User: A tryptophan on a strand of the Arthrobacter DUF1918 domain-containing protein marks the site this nanobody is modelled against.

Target: MSLLTATAITRIHDLGMLRRGDEIEAHRNREVHYSGYVEDTAPGLGIVWIRDVSDGRRAILHADEYAIWQISAD

Starting nanobody: EVQLVESGGGLVQPGGSLTLSCAASGSTSSIRVMAWYRQAPGKKRELVAGITTSGRTAYMDSVKGRFTISRDNAKNSVYLQMNSLRAEDTAVYYCAAFTYVSGSYRGPKEYWGQGTLVTVSS

Computed backbone of the complex, before any changes:
């Protein structure tokens, strides 16, 4: 079913729930600013590192600047 | 650009204390987190302690209660007070600074010092 292929997103408040390879989006002002795959986290410091899908580069995302959403397939 | 200079490493007996210092210079207003990492021979570099610009701290479990990170904003410096040192604390300690992404620039902004050796030996 097409609905079974819908992408689900989950707001991540505890970065310790993220694992290497998880797909995430970073949102600000109702816009997606970054999308990529988790490379590392420092949850107590509010940091996640990603491999940015738009240019293949590593990006540092601070959770106090962006809402972090985990992307999953149903 | 950010430059980080560590100091304070040395040889100390088990149970002893050391204070590591890291002075930041250059474009320091962009720094959101300063942290200490360490790397022992044959091991992966690991986060020891970090502090955010808001003053929030985080520590690896094995150093909690023994190590304290602090910040002097006027000097753009962070300190790691290491007490009750153990042989397993022996490593090269690296200061790190993590900046926010601004404008159209999207690459990671990680800055690292040269490292300072801490040896805990009887």
């Amino acid at each position: 079913m097409s609905l079974l292929t819908a992408t689900a997103i989950t707001r991540i408040h505890d970065l310790g729930m993220l694992r290497r390879g998880d797909e995430i989006e970073a949102h600000r002002n109702r816009e997606v600013h970054y999308s990529g795959y988790v490379e590392d986290t420092a949850p107590g410091l509010g940091i996640v590192w990603i491999r940015d899908v738009s240019d293949g580069r590593r990006a540092i995302l601070h959770a106090d600047e962006y809402a972090i959403w985990q992307i999953s397939a149903d | 650009e950010v430059q980080l200079v560590e100091s304070g490493g040395g040889l100390v007996q088990p149970g002893g204390s050391l204070t590591l210092s890291c002075a930041a210079s250059g474009s320091t207003s962009s720094i959101r987190v300063m942290a200490w990492y360490r790397q022992a021979p044959g091991k992966k570099r690991e986060l020891v302690a970090g502090i955010t610009t808001s003053g929030r701290t985080a520590y690896m479990d094995s150093v909690k209660g023994r190590f304290t990170i602090s910040r002097d904003n006027a000097k753009n410096s962070v300190y790691l007070q290491m007490n009750s040192l153990r042989a397993e604390d022996t490593a090269v300690y690296y200061c790190a600074a993590f900046t926010y992404v601004s404008g159209s620039y999207r690459g990671p902004k990680e800055y690292w010092g040269q490292g300072t050796l801490v040896t805990v030996s009887s």

How do they meet?

Model: All structures and binding outcomes here are computed, and none comes from an assay. Numbering is sequential along each chain. Target Trp49 and Ile47 meet the binder's Phe98, in CDR3, while target Leu45, on a helix, lies against binder Val33, Leu47 and Ala58. Salt bridges flank this hydrophobic patch. Each variant is compared with its parent, the best design so far.

User: Binder Glu110, in CDR3, hydrogen-bonds to target Trp49, pairs with Arg58 and rests on Ile60. Is E110W affinity-enhancing, affinity-reducing or neutral?

Model: Strongly affinity-reducing, by prediction. No reliable pose emerges. A rigid indole probably fits poorly here, and it gives up the glutamate's polar contacts.

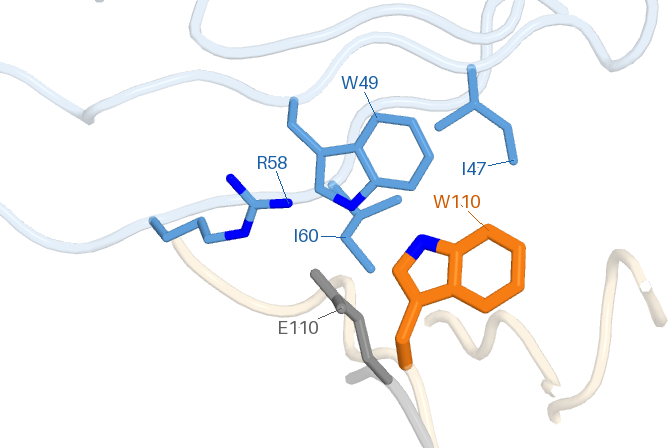
E110W beside target Trp49, Arg58 and Ile60, with the old side chain gray, the new one orange and target residues blue. Dashes in these pictures mark polar contacts in a single prediction; the description keeps to bonds found in a majority of the models.

User: Binder Phe98 lies against target Ile47 and Trp49. Does F98L give better affinity than the parent has?

Model: No, predicted affinity is poorer. The variant cannot be placed with confidence. Leucine is still hydrophobic, so the patch may need the ring's broader, flatter surface.

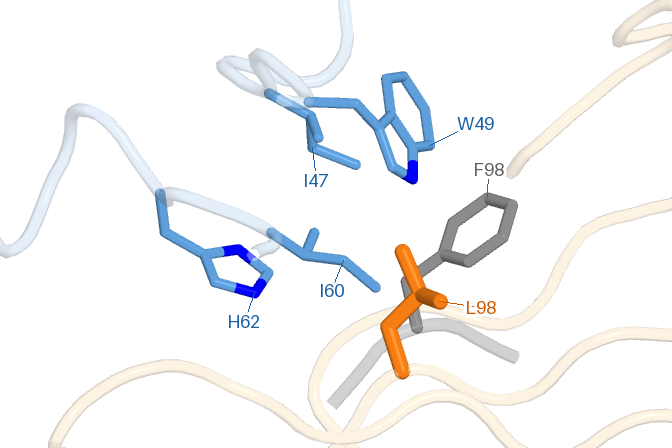
F98L with target Ile47, Trp49, Ile60 and His62.

User: Binder Val101, in CDR3, has no consistent target contact. Should I expect V101L to leave binding intact, or change it?

Model: Expect it to stay intact. Leucine finds no steady partner either, so its extra carbon apparently goes unused.

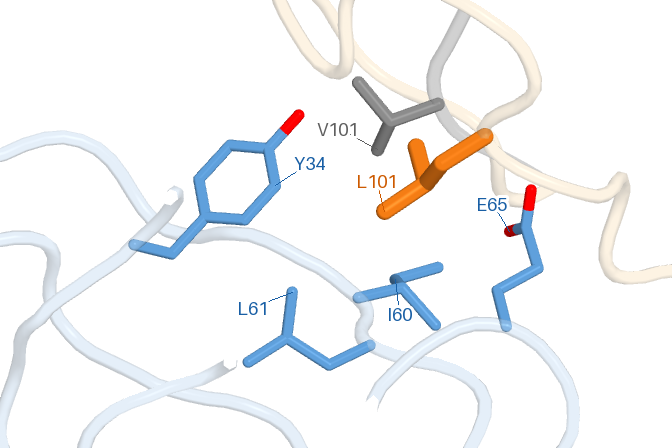
V101L with target Tyr34, Ile60, Leu61 and Glu65.

User: Binder Thr99 makes a backbone hydrogen bond to target His62. How does T99H alter the interaction?

Model: Its predicted strength is essentially unaltered. Histidine keeps the bond, which plausibly depends little on the side chain. Elsewhere, binder Phe98 reaches target Ile60, and binder Arg56 bonds to the backbone of target Leu45, which loses contact with binder Val33.

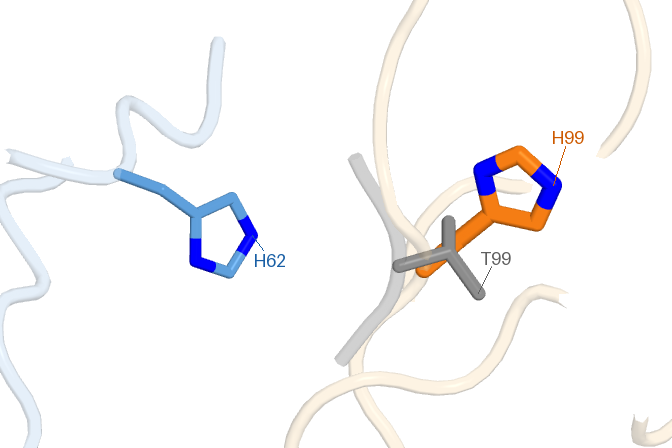
T99H with target His62.

User: Binder Arg106, in CDR3, touches target Tyr34, pairs with Asp52 and hydrogen-bonds to Ser54. Does R106Y leave affinity intact?

Model: Yes, modelled affinity is intact. Tyrosine leans on target Arg57 instead, perhaps offsetting the lost contacts.

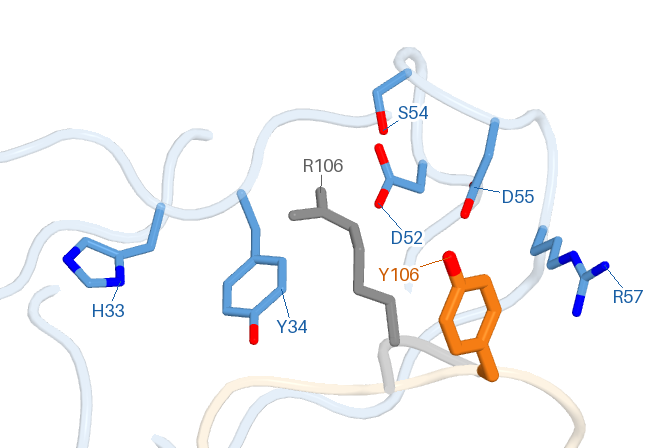
R106Y with target Tyr34, Asp52, Ser54 and Arg57.

User: E110L replaces the binder glutamate that meets target Trp49, Arg58 and Ile60. How would you classify it?

Model: As sharply affinity-reducing in the prediction, with no dependable pose. In this parent, a branched hydrocarbon seemingly cannot make up for the hydrogen bond and salt bridge.

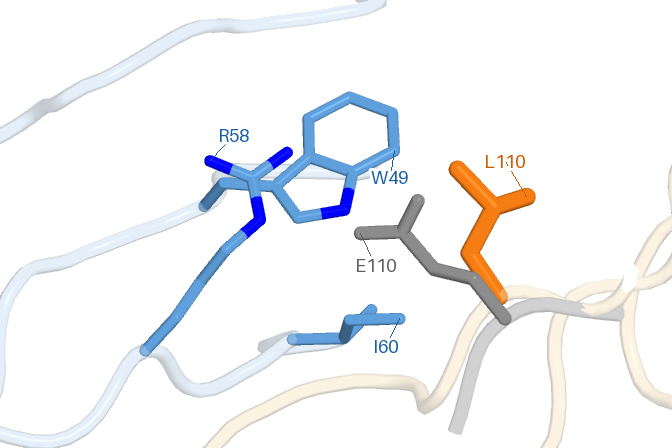
E110L with target Trp49, Arg58 and Ile60.

User: Binder Pro108, in CDR3, makes no lasting target contact. Does P108L improve on the parent's affinity?

Model: Yes, predicted affinity is far better, and this variant becomes the parent. Leu108 packs against target Ile60 and His62, and its backbone hydrogen-bonds to that of Ile60. Proline lacks an amide hydrogen and restricts the backbone, so leucine may let the loop pair with the target strand while also covering it. Binder Gly107 gains a backbone bond to target Tyr34, while binder Arg32 and Thr99 let go of target His62.

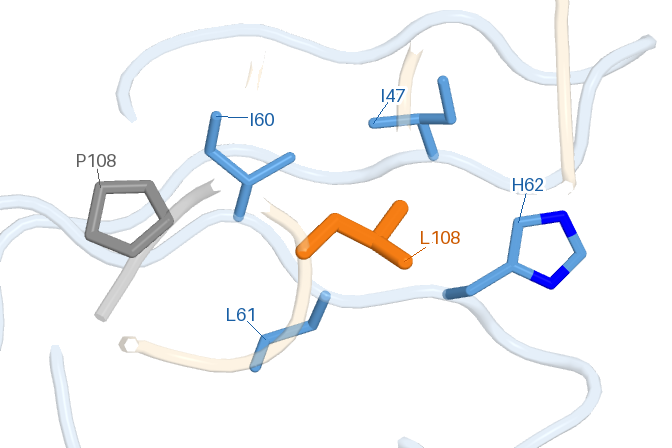
P108L with target Ile47, Ile60, Leu61 and His62.

User: Binder Glu110 now contacts target Arg58 and Ile60. Should E110D change binding?

Model: It is predicted to leave binding intact. Aspartate keeps both the salt bridge and the packing, so the shorter reach appears sufficient.

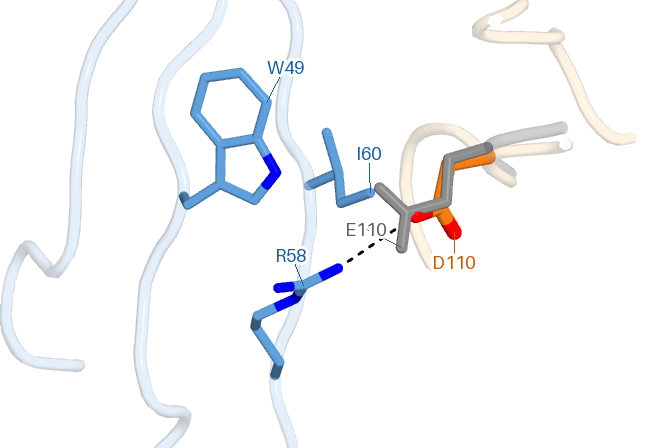
E110D with target Trp49, Arg58 and Ile60.

User: In this parent, binder Arg106 forms salt bridges with target Asp52 and Asp55. What does R106Y do to the interaction?

Model: Computed binding stays about the same. Tyrosine only brushes target Tyr34, Asp55 and the stretch from Arg58 to Ile60. Those salt bridges may bring little net benefit, as is common where water competes for the charges.

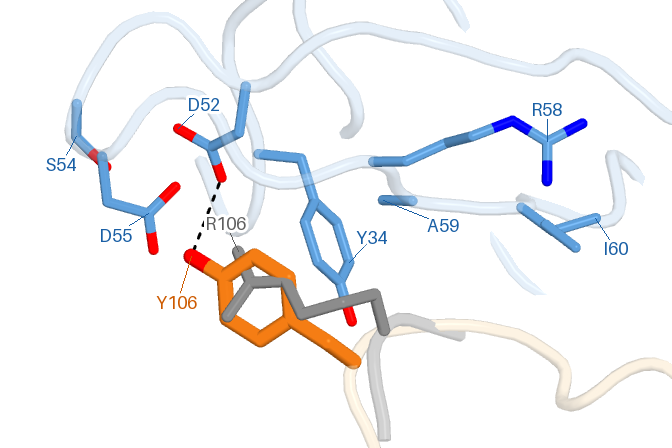
R106Y with target Tyr34, Asp52, Asp55 and Arg58.

User: Binder Ile51, in CDR2, grazes target Leu45. Is affinity intact with I51S?

Model: Yes, predicted affinity holds. Serine makes the same marginal contact, suggesting that this side chain contributes little to the interface.

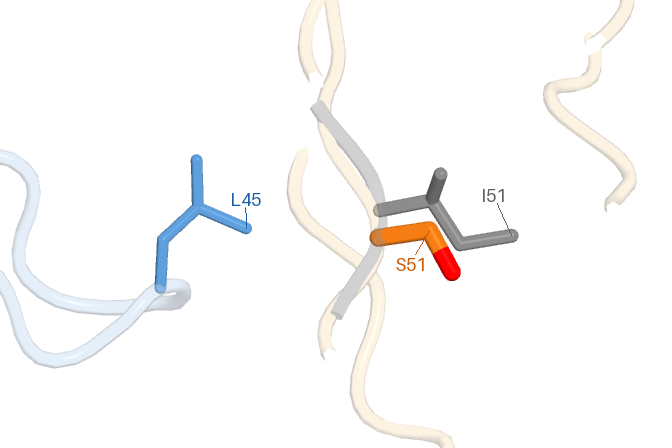
I51S with target Leu45.

User: Binder Tyr100, in CDR3, lightly touches target Arg28 and Glu65. Classify Y100Q.

Model: Affinity-enhancing, by prediction, so it joins P108L in the parent. Gln100 only skims target Glu65, which does not explain the gain. Binder Tyr105 now settles against target His33, so the benefit may come indirectly through the loop's shape.

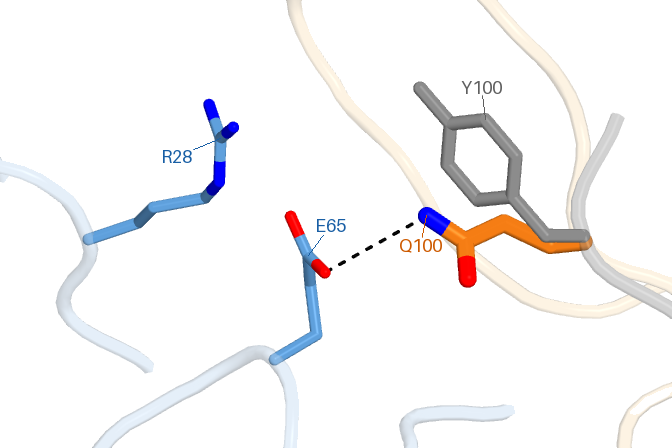
Y100Q with target Arg28 and Glu65.

User: Binder Glu110 still pairs with target Arg58 and rests on Ile60. Does E110M give better affinity than the parent has?

Model: Yes, computed affinity is better, and the substitution is carried forward. Methionine loses the salt bridge but stays on Ile60, and binder Val33 gains contact with target His62. A flexible, unbranched chain may fit where tryptophan and leucine do not. However, those variants come from a parent with Pro108, whose Glu110 also bonds to target Trp49, so context could matter as much as shape.

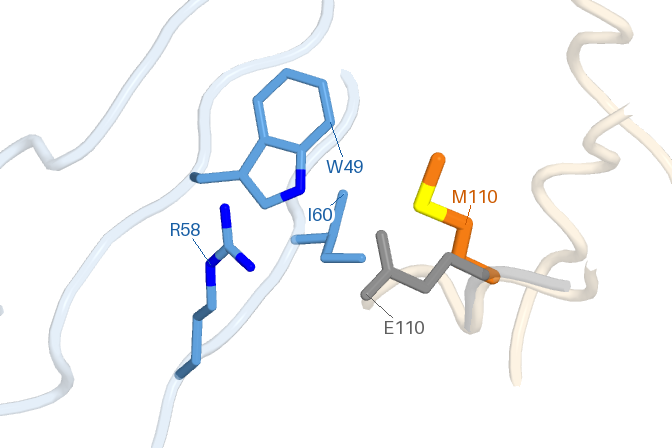
E110M with target Trp49, Arg58 and Ile60.

User: Binder Gly50, in CDR2, sits just within reach of target Leu45. Should I expect G50L to preserve binding or change it?

Model: Expect a large change for the worse. No trustworthy pose results. The space above glycine probably accommodates the target's leucine, and a bulky side chain would crowd it out.

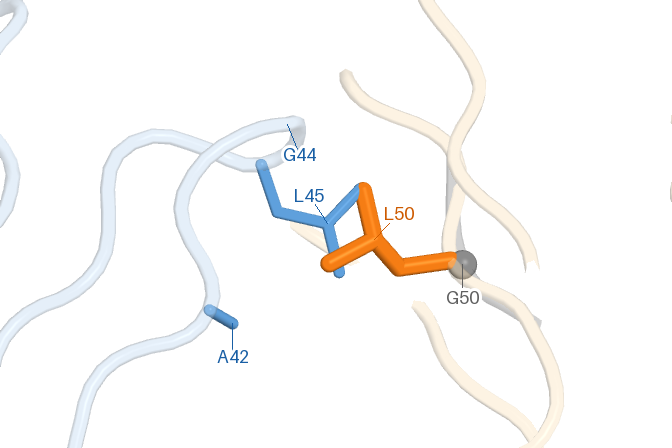
G50L with target Ala42, Gly44 and Leu45.

User: How does G50I, at that same glycine beside target Leu45, alter the interaction?

Model: The predicted interaction is greatly diminished, again without a settled pose. Moving the branch point does not help, which suggests that bulk itself is the problem.

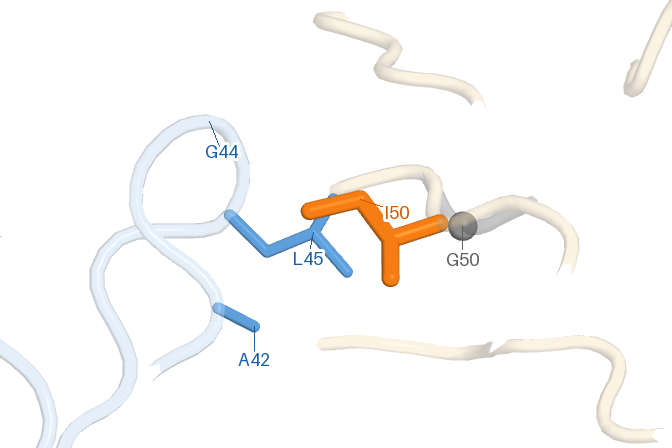
G50I with target Ala42, Gly44 and Leu45.

User: Binder Ser104, in CDR3, has a backbone hydrogen bond to target His33. Does S104N leave affinity intact?

Model: Yes, in the prediction it does. Asparagine makes only glancing contact with target Arg28, Glu31, His33 and Tyr66, so the bond seems dispensable.

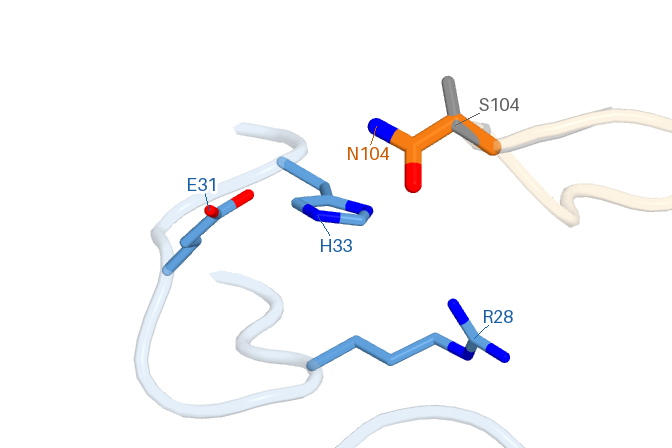
S104N with target Arg28, Glu31 and His33.

User: Binder Arg106 now lies against target Arg28, despite their like charges, packs and pairs with Glu65, and makes a backbone bond to Tyr66. How does R106Y classify here?

Model: As affinity-reducing in the model, so the parent stays. Binder residues 105 to 107 form backbone bonds to target Tyr34, but binder Tyr105 stops packing against it, and the arginine's contacts disappear. Since this substitution is neutral in earlier parents, arginine probably matters once the loop places it by target Glu65.

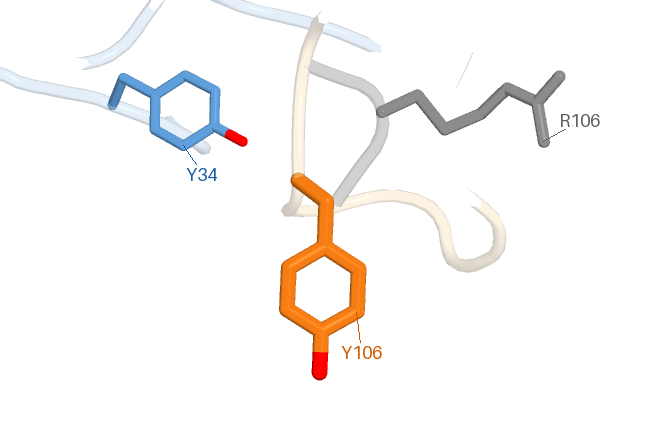
R106Y with target Tyr34.

User: Which design ranks highest overall?

Model: Y100Q+P108L+E110M, which is predicted to bind far better than the start and has a confidently modelled interface.

Its sequence: EVQLVESGGGLVQPGGSLTLSCAASGSTSSIRVMAWYRQAPGKKRELVAGITTSGRTAYMDSVKGRFTISRDNAKNSVYLQMNSLRAEDTAVYYCAAFTQVSGSYRGLKMYWGQGTLVTVSS

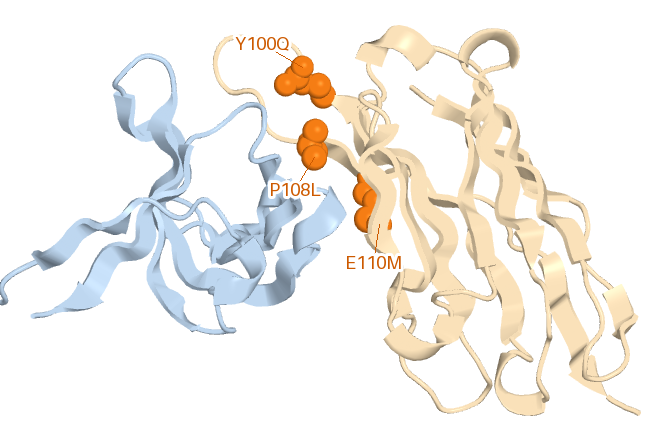
The whole complex, with the target pale blue, the binder pale orange and the Y100Q+P108L+E110M side chains as orange spheres.

User: What does this target want from a binder?

Model: The predictions favor hydrophobic cover over target Ile47, Trp49, Ile60 and His62. On the binder, that means an aromatic ring at 98, leucine at 108 with its backbone paired to the target strand, and, alongside that leucine, flexible methionine at 110. Binder Val33, Leu47, Thr52 and Ala58 surround target Leu45, with glycine at binder position 50 apparently leaving room for it.

At the rim, they favor binder Gln100 over tyrosine, with binder Tyr105 against target His33 and Tyr34, and binder Arg106 paired with target Glu65. Binder positions 51, 99, 101 and 104 tolerate the substitutions tried. The predictions argue against bulk at 50, leucine at 98, tyrosine at 106 in the final loop and, at least in the starting loop, tryptophan or leucine at 110.